A minibinder for sepiapterin reductase, one replacement at a time

The target was sepiapterin reductase from Pectinidae, the scallop family, an enzyme that helps make the cofactor tetrahydrobiopterin. The sequence used may be one domain of it.

Target sequence: MAEHPNIFLKKTFVAITGASRGLGRSIALQFGAKFPNNSVMVLMDVLPLDSVKSELLSGSRNMDVLVRHFDQGNLEDKYYFKGIFTKLLQEYNFSQNNFEQYMIVHNCATLCDVSKKSLELSDSTSVRKYFDINLTGMILLNSSFFQTFSDSTKSRVIVNMTSAVTSTPMASVHLYCAAKAARDIYMRVLAVEEPSLRILTFAPGISDTDMTKQAEQLCFNKTNVDMIKKTRANGKMTLPDTPVGKLVQILEENKFENAVYVESDDISETINRYM

The binder was a helical minibinder of 74 residues.

Starting binder sequence: SAEERREATRLIEEAMAREEALTPDEARELLRKIIRSGVYDRSIIARFVLLLKADGFSKEQIDDVMQLIKEAKQ

Co-folded model of the target and the binder:
């Protein structure tokens, strides 16, 4: 009977996309507090990362923190994704063989144009650009990571940040839902192809983030806006640290089935108990 | 029918638009109306659960209200 040890016990090279704020910042800080000495964390975002890096380095653990400006939608440069982690290792003089575990957290995503109904999406350039960022770039980065870290005898872990809207769709989140669903099924295919990968698909629920604020301000659907306002008015908007704390617990237990879908707020489980 | 599904959706949308949170008794009454409509599928029930969470219901309060679905299956 094979059991998986606590993911945070191994000396790890971990990359986190969208790490500058919100859930990604919380992931960086909470994982940084858990990984052992001489682990390496790569923070990747288009937004400045110096604040998160400074916070990580003020902690008590000996962790190397690398920052990389990263535009997940940069498909115009056909070499942009190629060897990105090999080049990072060379730049900082790390050997790719120095780690027991290699981990990538796919957290980078953008909100779609929630001011439009699905049938109002008629500009091919904007639709293609959305998928460049939220699907294609994730796939290319994922391939680049595991082409560098190709030793299947080492522990290799993927955290795919998703959303409950993939199973419980809502008005206005058309492309967001589609991209997240595509990422989720891509990970399930990958689990079939590469059974040595440990893949967790995690839906954090509604948290107090800039994305939630954008949705509240811009969404055409009154019911969605009312839900956000009501949750905030009742003091139920959670901080990103709460769902990320649950993510940490799941990774510490490391008992999840490969490519499993898990929700922070248990909406699907609640419905299943009665339906 | 599409008409019955639209009515169930409208009831949830009206409750969501209220500034004040539903009481447990109001939540039960709303769910009874949804069940009586006959078209309470997974999507509609998910929206109802989201409403209760937005109104601040605890897991225990949600479970208590949701017992009406088990009763309706008898």
């Amino acid at each position: 009977m094979a059991e998986h040890p606590n993911i945070f016990l191994k000396k790890t090279f971990v990359a986190i996309t969208g790490a500058s704020r919100g859930l990604g910042r919380s992931i960086a800080l909470q994982f940084g507090a858990k990984f052992p000495n001489n682990s390496v964390m790569v923070l990747m975002d288009v937004l400045p990362l110096d604040s998160v890096k400074s916070e990580l380095l003020s902690g008590s653990r000996n962790m190397d923190v690398l920052v990389r400006h990263f535009d997940q939608g940069n498909l115009e440069d056909k070499y942009y994704f190629k060897g990105i982690f090999t080049k990072l290792l060379q730049e900082y003089n790390f050997s790719q063989n120095n780690f027991e575990q290699y981990m990538i957290v796919h957290n980078c995503a953008t909100l779609c144009d929630v001011s439009k109904k699905s049938l109002e999406l008629s500009d091919s350039t904007s639709v293609r650009k959305y998928f460049d960022i939220n699907l294609t770039g994730m796939i290319l980065l994922n391939s680049s990571f595991f082409q560098t870290f190709s030793d299947s005898t080492k522990s290799r872990v993927i955290v795919n940040m998703t959303s409950a809207v993939t199973s419980t769709p809502m008005a206005s989140v058309h492309l967001y839902c589609a991209a997240k669903a595509a990422r989720d099924i891509y990970m399930r295919v990958l689990a079939v192809e590469e059974p040595s990968l440990r893949i967790l698909t995690f839906a954090p629920g509604i948290s107090d983030t800039d994305m939630t604020k954008q949705a509240e301000q811009l969404c055409f659907n009154k019911t969605n806006v009312d839900m956000i306002k009501k949750t905030r008015a009742n003091g139920k908007m959670t901080l990103p640290d709460t769902p990320v704390g649950k993510l940490v617990q799941i990774l510490e237990e490391n008992k999840f089935e490969n490519a499993v879908y898990v929700e922070s707020d248990d909406i699907s489980e609640t419905i299943n108990r009665y339906m | 029918s599409a008409e019955e599904r639209r009515e169930a959706t409208r009831l949830i949308e009206e409750a969501m638009a209220r500034e004040e949170a539903l009481t447990p008794d109001e939540a039960r009454e709303l769910l009874r109306k949804i069940i009586r409509s006959g078209v309470y599928d997974r999507s509609i029930i998910a929206r109802f659960v989201l409403l209760l969470k937005a109104d601040g219901f605890s897991k225990e309060q949600i479970d208590d209200v949701m017992q009406l679905i088990k009763e309706a299956k008898q």

The site on the target had two main parts. One was a helical stretch from K222 to N234, followed by K236 and T238. The other was the end of the chain, from D266 to M275, with E263 and the short segment S167 to P169 nearby. In the starting model, the binder's helix 1 and the end of its helix 3 (L50, A54, D55) faced the first part. The start of helix 3 (R42, I45) and helix 4 (D63 to K73) faced the second, where the target's Y274 met several binder side chains.

Every structure and every effect described here was calculated from modelled interfaces; nothing was measured in a laboratory. Each trial was compared with the template, meaning the best design up to that point.

Trial 1 was L50N: a worse binder, by prediction. L50, on helix 3, had packed against the target's M227. N50 made only slight contact with M227 and I267. Asparagine is smaller and polar, so it was probably a poor partner for these nonpolar side chains. The template stayed as it was.

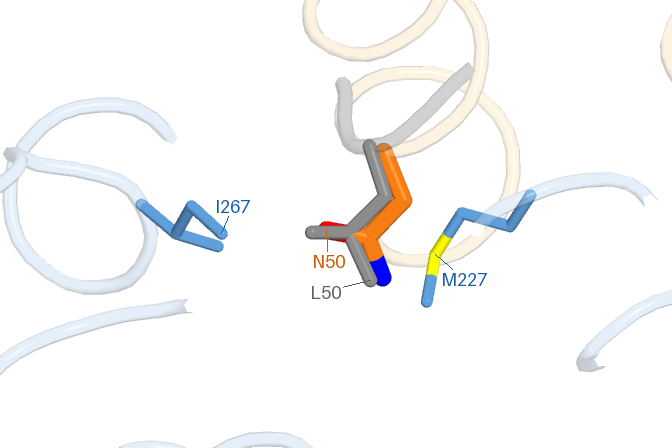
L50N on the binder, with the old side chain in gray, the new one in orange, and the target's M227 and I267 in blue. The close-ups each come from a single predicted structure, whose polar contacts are dashed; some don't hold up in repeat predictions, and the text doesn't count them.

Let's talk about I45Y + D55S, both on helix 3. Together they were predicted to hurt binding. Y45 still packed against the target's M275, as I45 had. D55 had formed a salt bridge with the target's K230, and S55 had only faint contact there. Losing that charge pairing may have contributed, but the trial could not separate the two replacements. The template was kept.

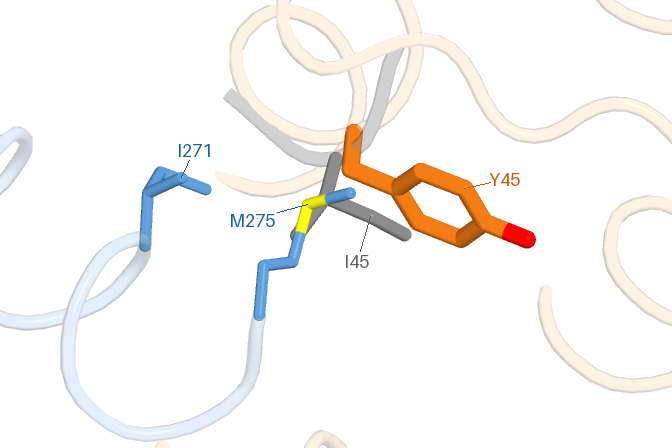
I45Y on the binder, near the target's I271 and M275.

Trial 3 combined A15T + D41W + G56W + K70V. With these made, binding was predicted to be far poorer. The model gave no reliable placement for the complex, so the new contacts could not be read. In the template, K70 had packed against the target's Y274, while D41 and G56 lay at the edge of the interface. Tryptophan is much bulkier than aspartate or glycine, which may have been hard to accommodate. The template did not change.

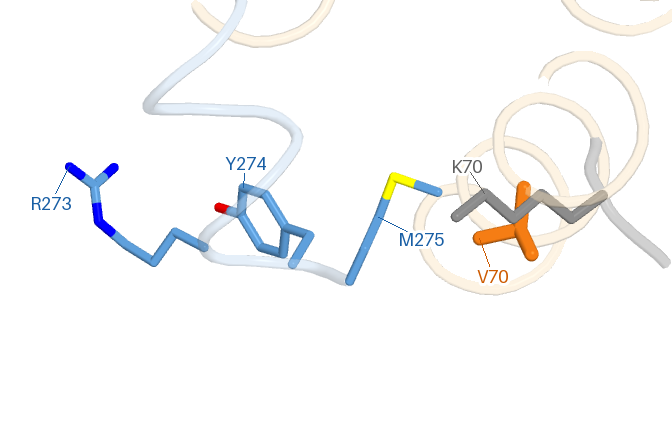
K70V on the binder, near the target's R273, Y274 and M275.

V49L + K73R, when placed in the template, favorably shifted predicted binding. V49, on helix 3, had only grazed the target's I271; L49 packed against I267, T270 and I271. On helix 4, R73 kept the side-chain hydrogen bond to the backbone of Y274, added one to the backbone of M275, and packed against M275. The larger leucine probably covered more nonpolar surface, though the gain belonged to the pair. Both replacements entered the template.

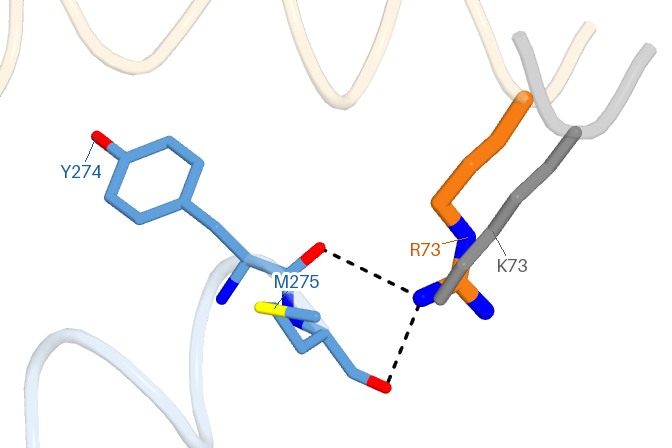
K73R on the binder, near the target's Y274 and M275.

Trial 5 was R42F + M66K: a far worse binder, by prediction. Again the model could not place the binder reliably. In the template, R42 had packed against the target's I271 and hydrogen-bonded to N272, while M66 had packed against Y274. Phenylalanine lacks arginine's charge and hydrogen-bonding ability, a likely handicap at 42. Neither replacement was carried forward.

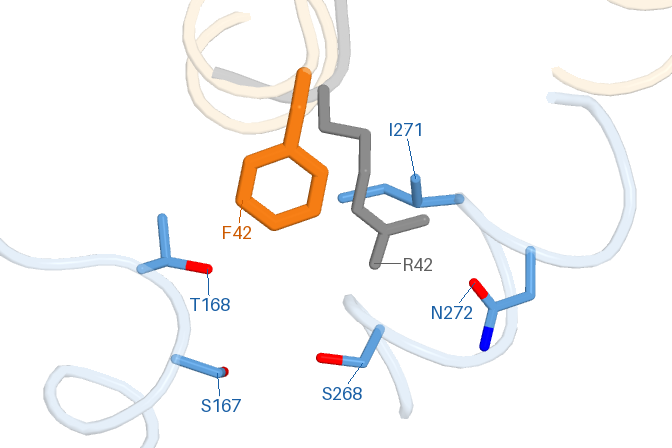
R42F on the binder, laid onto the earlier design's pose, near the target's S167, T168, S268, I271 and N272.

Let's talk about E19P + L49V, the second of which restored the original valine. The pair was predicted to hurt binding. V49 fell back to a light touch on the target's I271, and position 19 lost its backbone hydrogen bond to N234. The smaller valine probably covered less nonpolar surface, but proline's share could not be separated out. L49 stayed in the template.

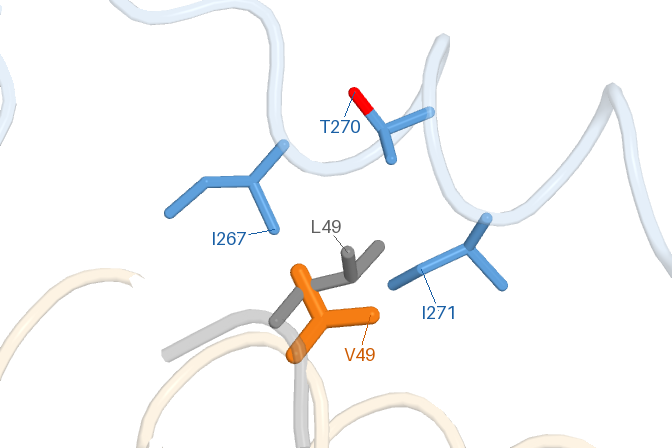
L49V on the binder, near the target's I267, T270 and I271.

Trial 7 combined E4A + Y40V + S43Q + K59Q. With these made, binding was predicted to be better. K59, on helix 4, had formed a salt bridge with the target's D266; Q59 instead hydrogen-bonded to T270. Elsewhere, the unchanged K53 gained packing on K236 and a hydrogen bond to T238, which may have offset the lost charge pair. Position 4 had no steady contact before or after, and 40 and 43 had only slight ones. All four replacements joined the template, with no single one earning the credit.

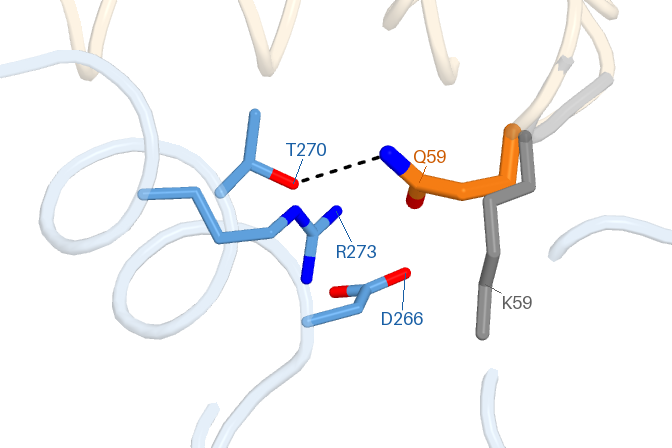
K59Q on the binder, with the old binder laid onto the new pose, near the target's D266, T270 and R273.

D41K + R42G + Q59H + I69Q, when placed in the template, unfavorably shifted predicted binding, and by a large margin. In this template R42 formed a salt bridge with the target's E263, besides its contacts with I271 and N272. G42 kept only a faint touch on M275. Glycine has no side chain to replace those contacts, a likely part of the loss. The binder also shifted its pose, which blurs any finer comparison. The template stood.

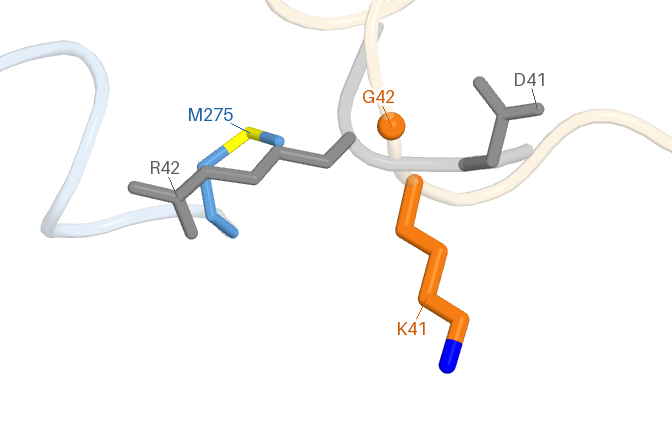
R42G and D41K on the binder, with the old binder laid onto the new pose, near the target's M275.

Trial 9 was D41L + L50A: a worse binder, by prediction. At 50, packing against the target's M227 shrank to slight contact with M227 and I267. L41 touched M275 only lightly, as D41 had. Alanine is nonpolar but small, so it probably left too little surface against M227. The template remained unchanged.

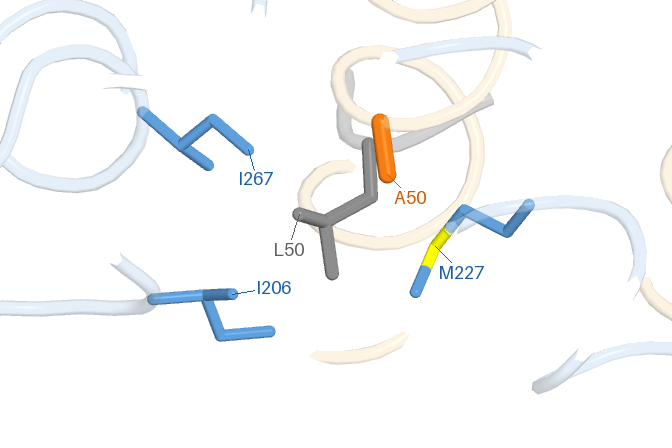
L50A on the binder, near the target's I206, M227 and I267.

Let's talk about M16L + A46S + D55Q + I69V. The set was predicted to leave binding about the same. L16, on helix 1, packed against the target's T223, D226 and M227, where M16 had packed only on T223. Q55 lost the salt bridge with K230, and V69 touched Y274 less than I69 had. The gains and losses may have balanced. With no improvement, the template was retained.

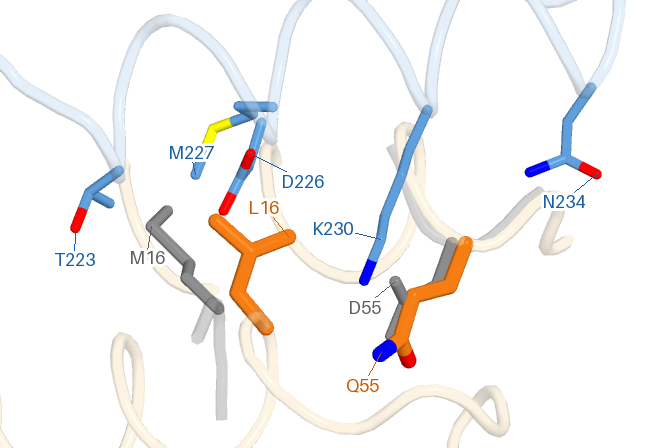
M16L and D55Q on the binder, near the target's T223, D226, M227, K230 and N234.

Trial 11 combined D41Y + A54D + Q59W + R73V. With these made, binding was predicted to be far poorer, and the model settled on no dependable pose. In the template, A54 had packed against the target's M227, with its backbone hydrogen-bonded to N234. A charged aspartate is a doubtful neighbor for nonpolar M227, but three other replacements were made alongside it. None was kept.

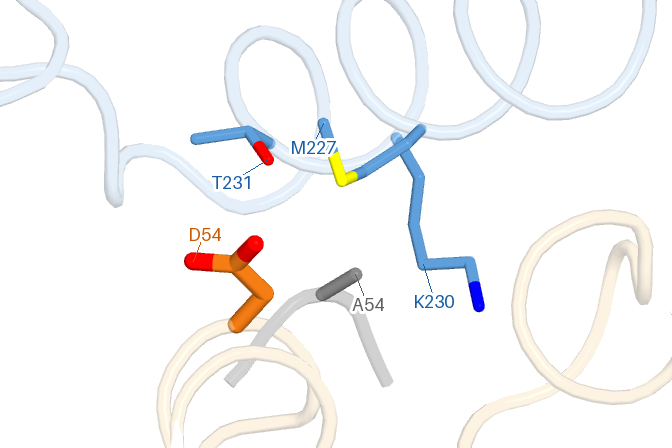
A54D on the binder, near the target's M227, K230 and T231.

E19D + A54R, when placed in the template, unfavorably shifted predicted binding by a wide margin. Once more there was no trustworthy pose from which to read contacts. Arginine is far larger than alanine and carries the same charge as the target's nearby K230, so crowding or repulsion could have played a part. The template kept E19 and A54.

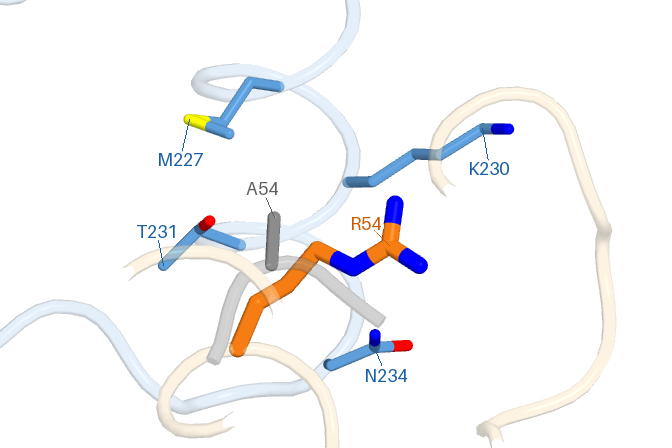
A54R on the binder, near the target's M227, K230, T231 and N234.

Trial 13 was E19S + V40Y + I45W + A54T: a far worse binder, by prediction. Yet W45 still packed against the target's M275, and T54 gained a side-chain hydrogen bond to T231 while keeping its backbone bond to N234. Losses lay elsewhere: K53 gave up its contacts with K236 and T238, and T54 no longer packed on M227. These changes do not clearly account for so large a drop. The template was not altered.

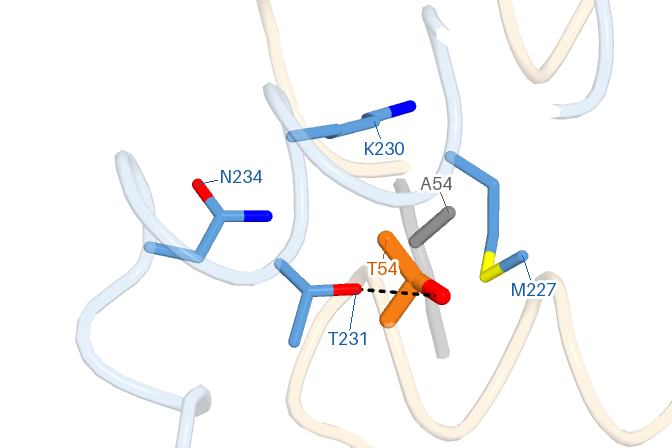
A54T on the binder, near the target's M227, K230, T231 and N234.

Let's talk about R42N + G56D. The pair was predicted to hurt binding badly. D56 gained a salt bridge with the target's K236, and N42 still packed against I271. However, N42 lost the contacts with E263 and N272. Asparagine is neutral, so it could not replace arginine's charge pairing with E263, and the new salt bridge evidently did not make up the difference. Neither replacement was adopted.

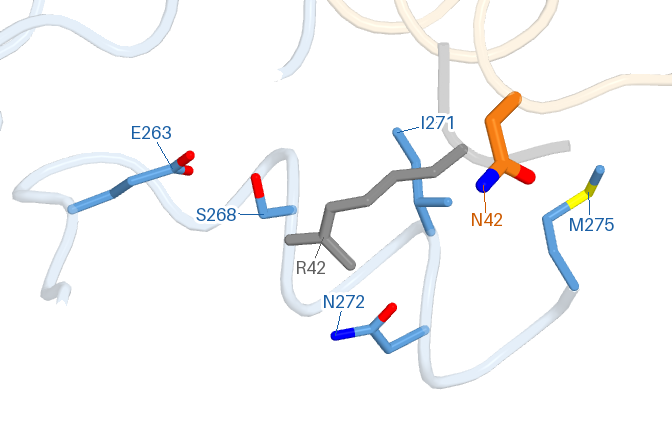
R42N on the binder, near the target's E263, S268, I271, N272 and M275.

Trial 15 combined Q59R + M66L. With both made, binding was predicted to be poorer. R59 lost the hydrogen bond to the target's T270 and only brushed D266. L66 still packed against Y274, as M66 had. The lost hydrogen bond may explain part of the result, though L49 and K53 also lost packing. Q59 and M66 remained in the template.

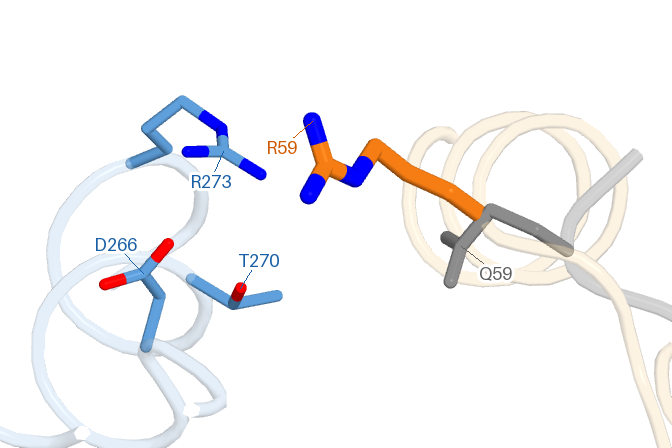
Q59R on the binder, near the target's D266, T270 and R273.

R18K + R42Q + S58T + M66W, when placed in the template, unfavorably shifted predicted binding, again by a large amount. K18 kept its backbone hydrogen bond to the target's K230, and W66 still packed on Y274. Q42, by contrast, traded its contacts with E263, I271 and N272 for packing on M275. Glutamine is polar but uncharged, so the lost pairing with E263 is a plausible contributor. The template was left alone.

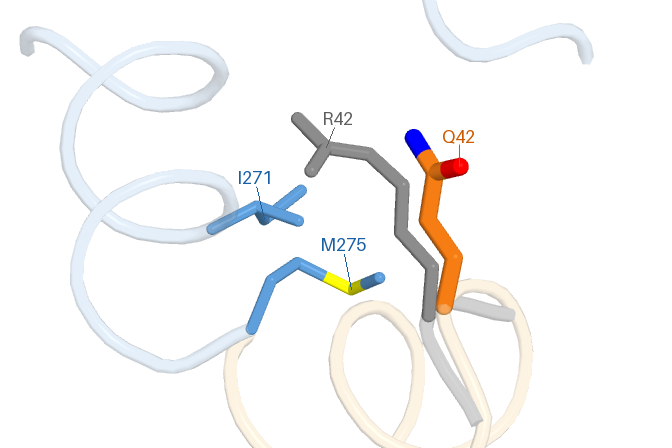
R42Q on the binder, with the old binder laid onto the new pose, near the target's I271 and M275.

Trial 17 was A15L: a better binder, by prediction. L15, on helix 1, touched the target's K230 no more than A15 had. Its neighbors changed instead: E13 packed on T223 and M16 on D226, while K53, on helix 3, packed on D266. As the only replacement, A15L earned the credit, but the contacts do not show how it produced the gain. It entered the template.

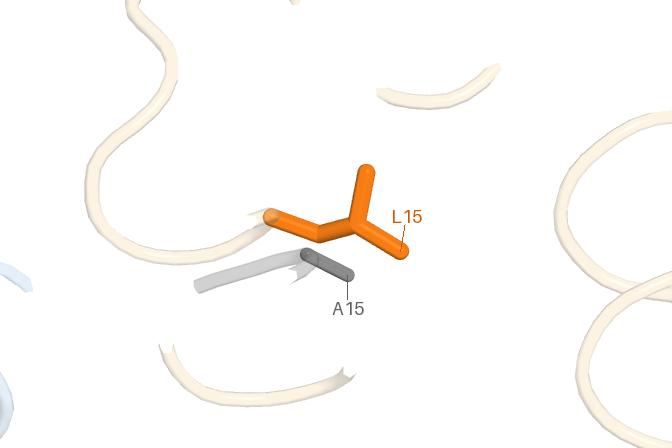
A15L on the binder, with no target residue close enough to be drawn.

That template was the best design overall, predicted to bind far better than the start. It carried E4A, A15L, Y40V, S43Q, V49L, K59Q and K73R.

Final binder sequence: SAEARREATRLIEELMAREEALTPDEARELLRKIIRSGVVDRQIIARFLLLLKADGFSQEQIDDVMQLIKEARQ

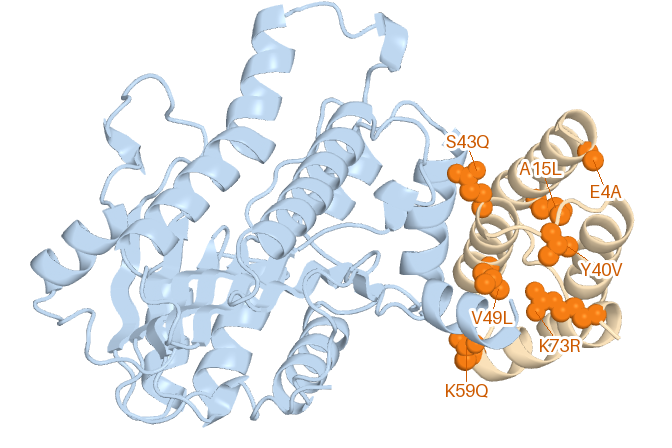
The whole final complex, with the target in pale blue, the binder in pale orange, and the side chains that differ from the start as orange spheres.

What does this target want from a binder? The predictions favor a long, positively charged side chain at 42, where arginine can reach the target's E263, I271 and N272. Phenylalanine, glycine, asparagine and glutamine all fared far worse there, though always in company. Position 50 favors a large nonpolar side chain against M227: asparagine alone was worse, and alanine was worse alongside D41L. Leucine at 49 is also favored, facing I267, T270 and I271, although valine was never tested against it alone.

Position 54 seems to need a small residue. Aspartate, arginine and threonine all appeared in far worse combinations, so bulk or charge there is best avoided. Near the end of the target's chain, the predictions favor keeping methionine at 66 against Y274, arginine at 73 by Y274 and M275, and neutral, polar glutamine at 59 near T270. The evidence for these three comes only from combined replacements. The acid at 55 looks less critical, since D55Q sat in a set that left predicted binding unchanged. Finally, A15L is a reminder that a helpful position need not touch the target much itself.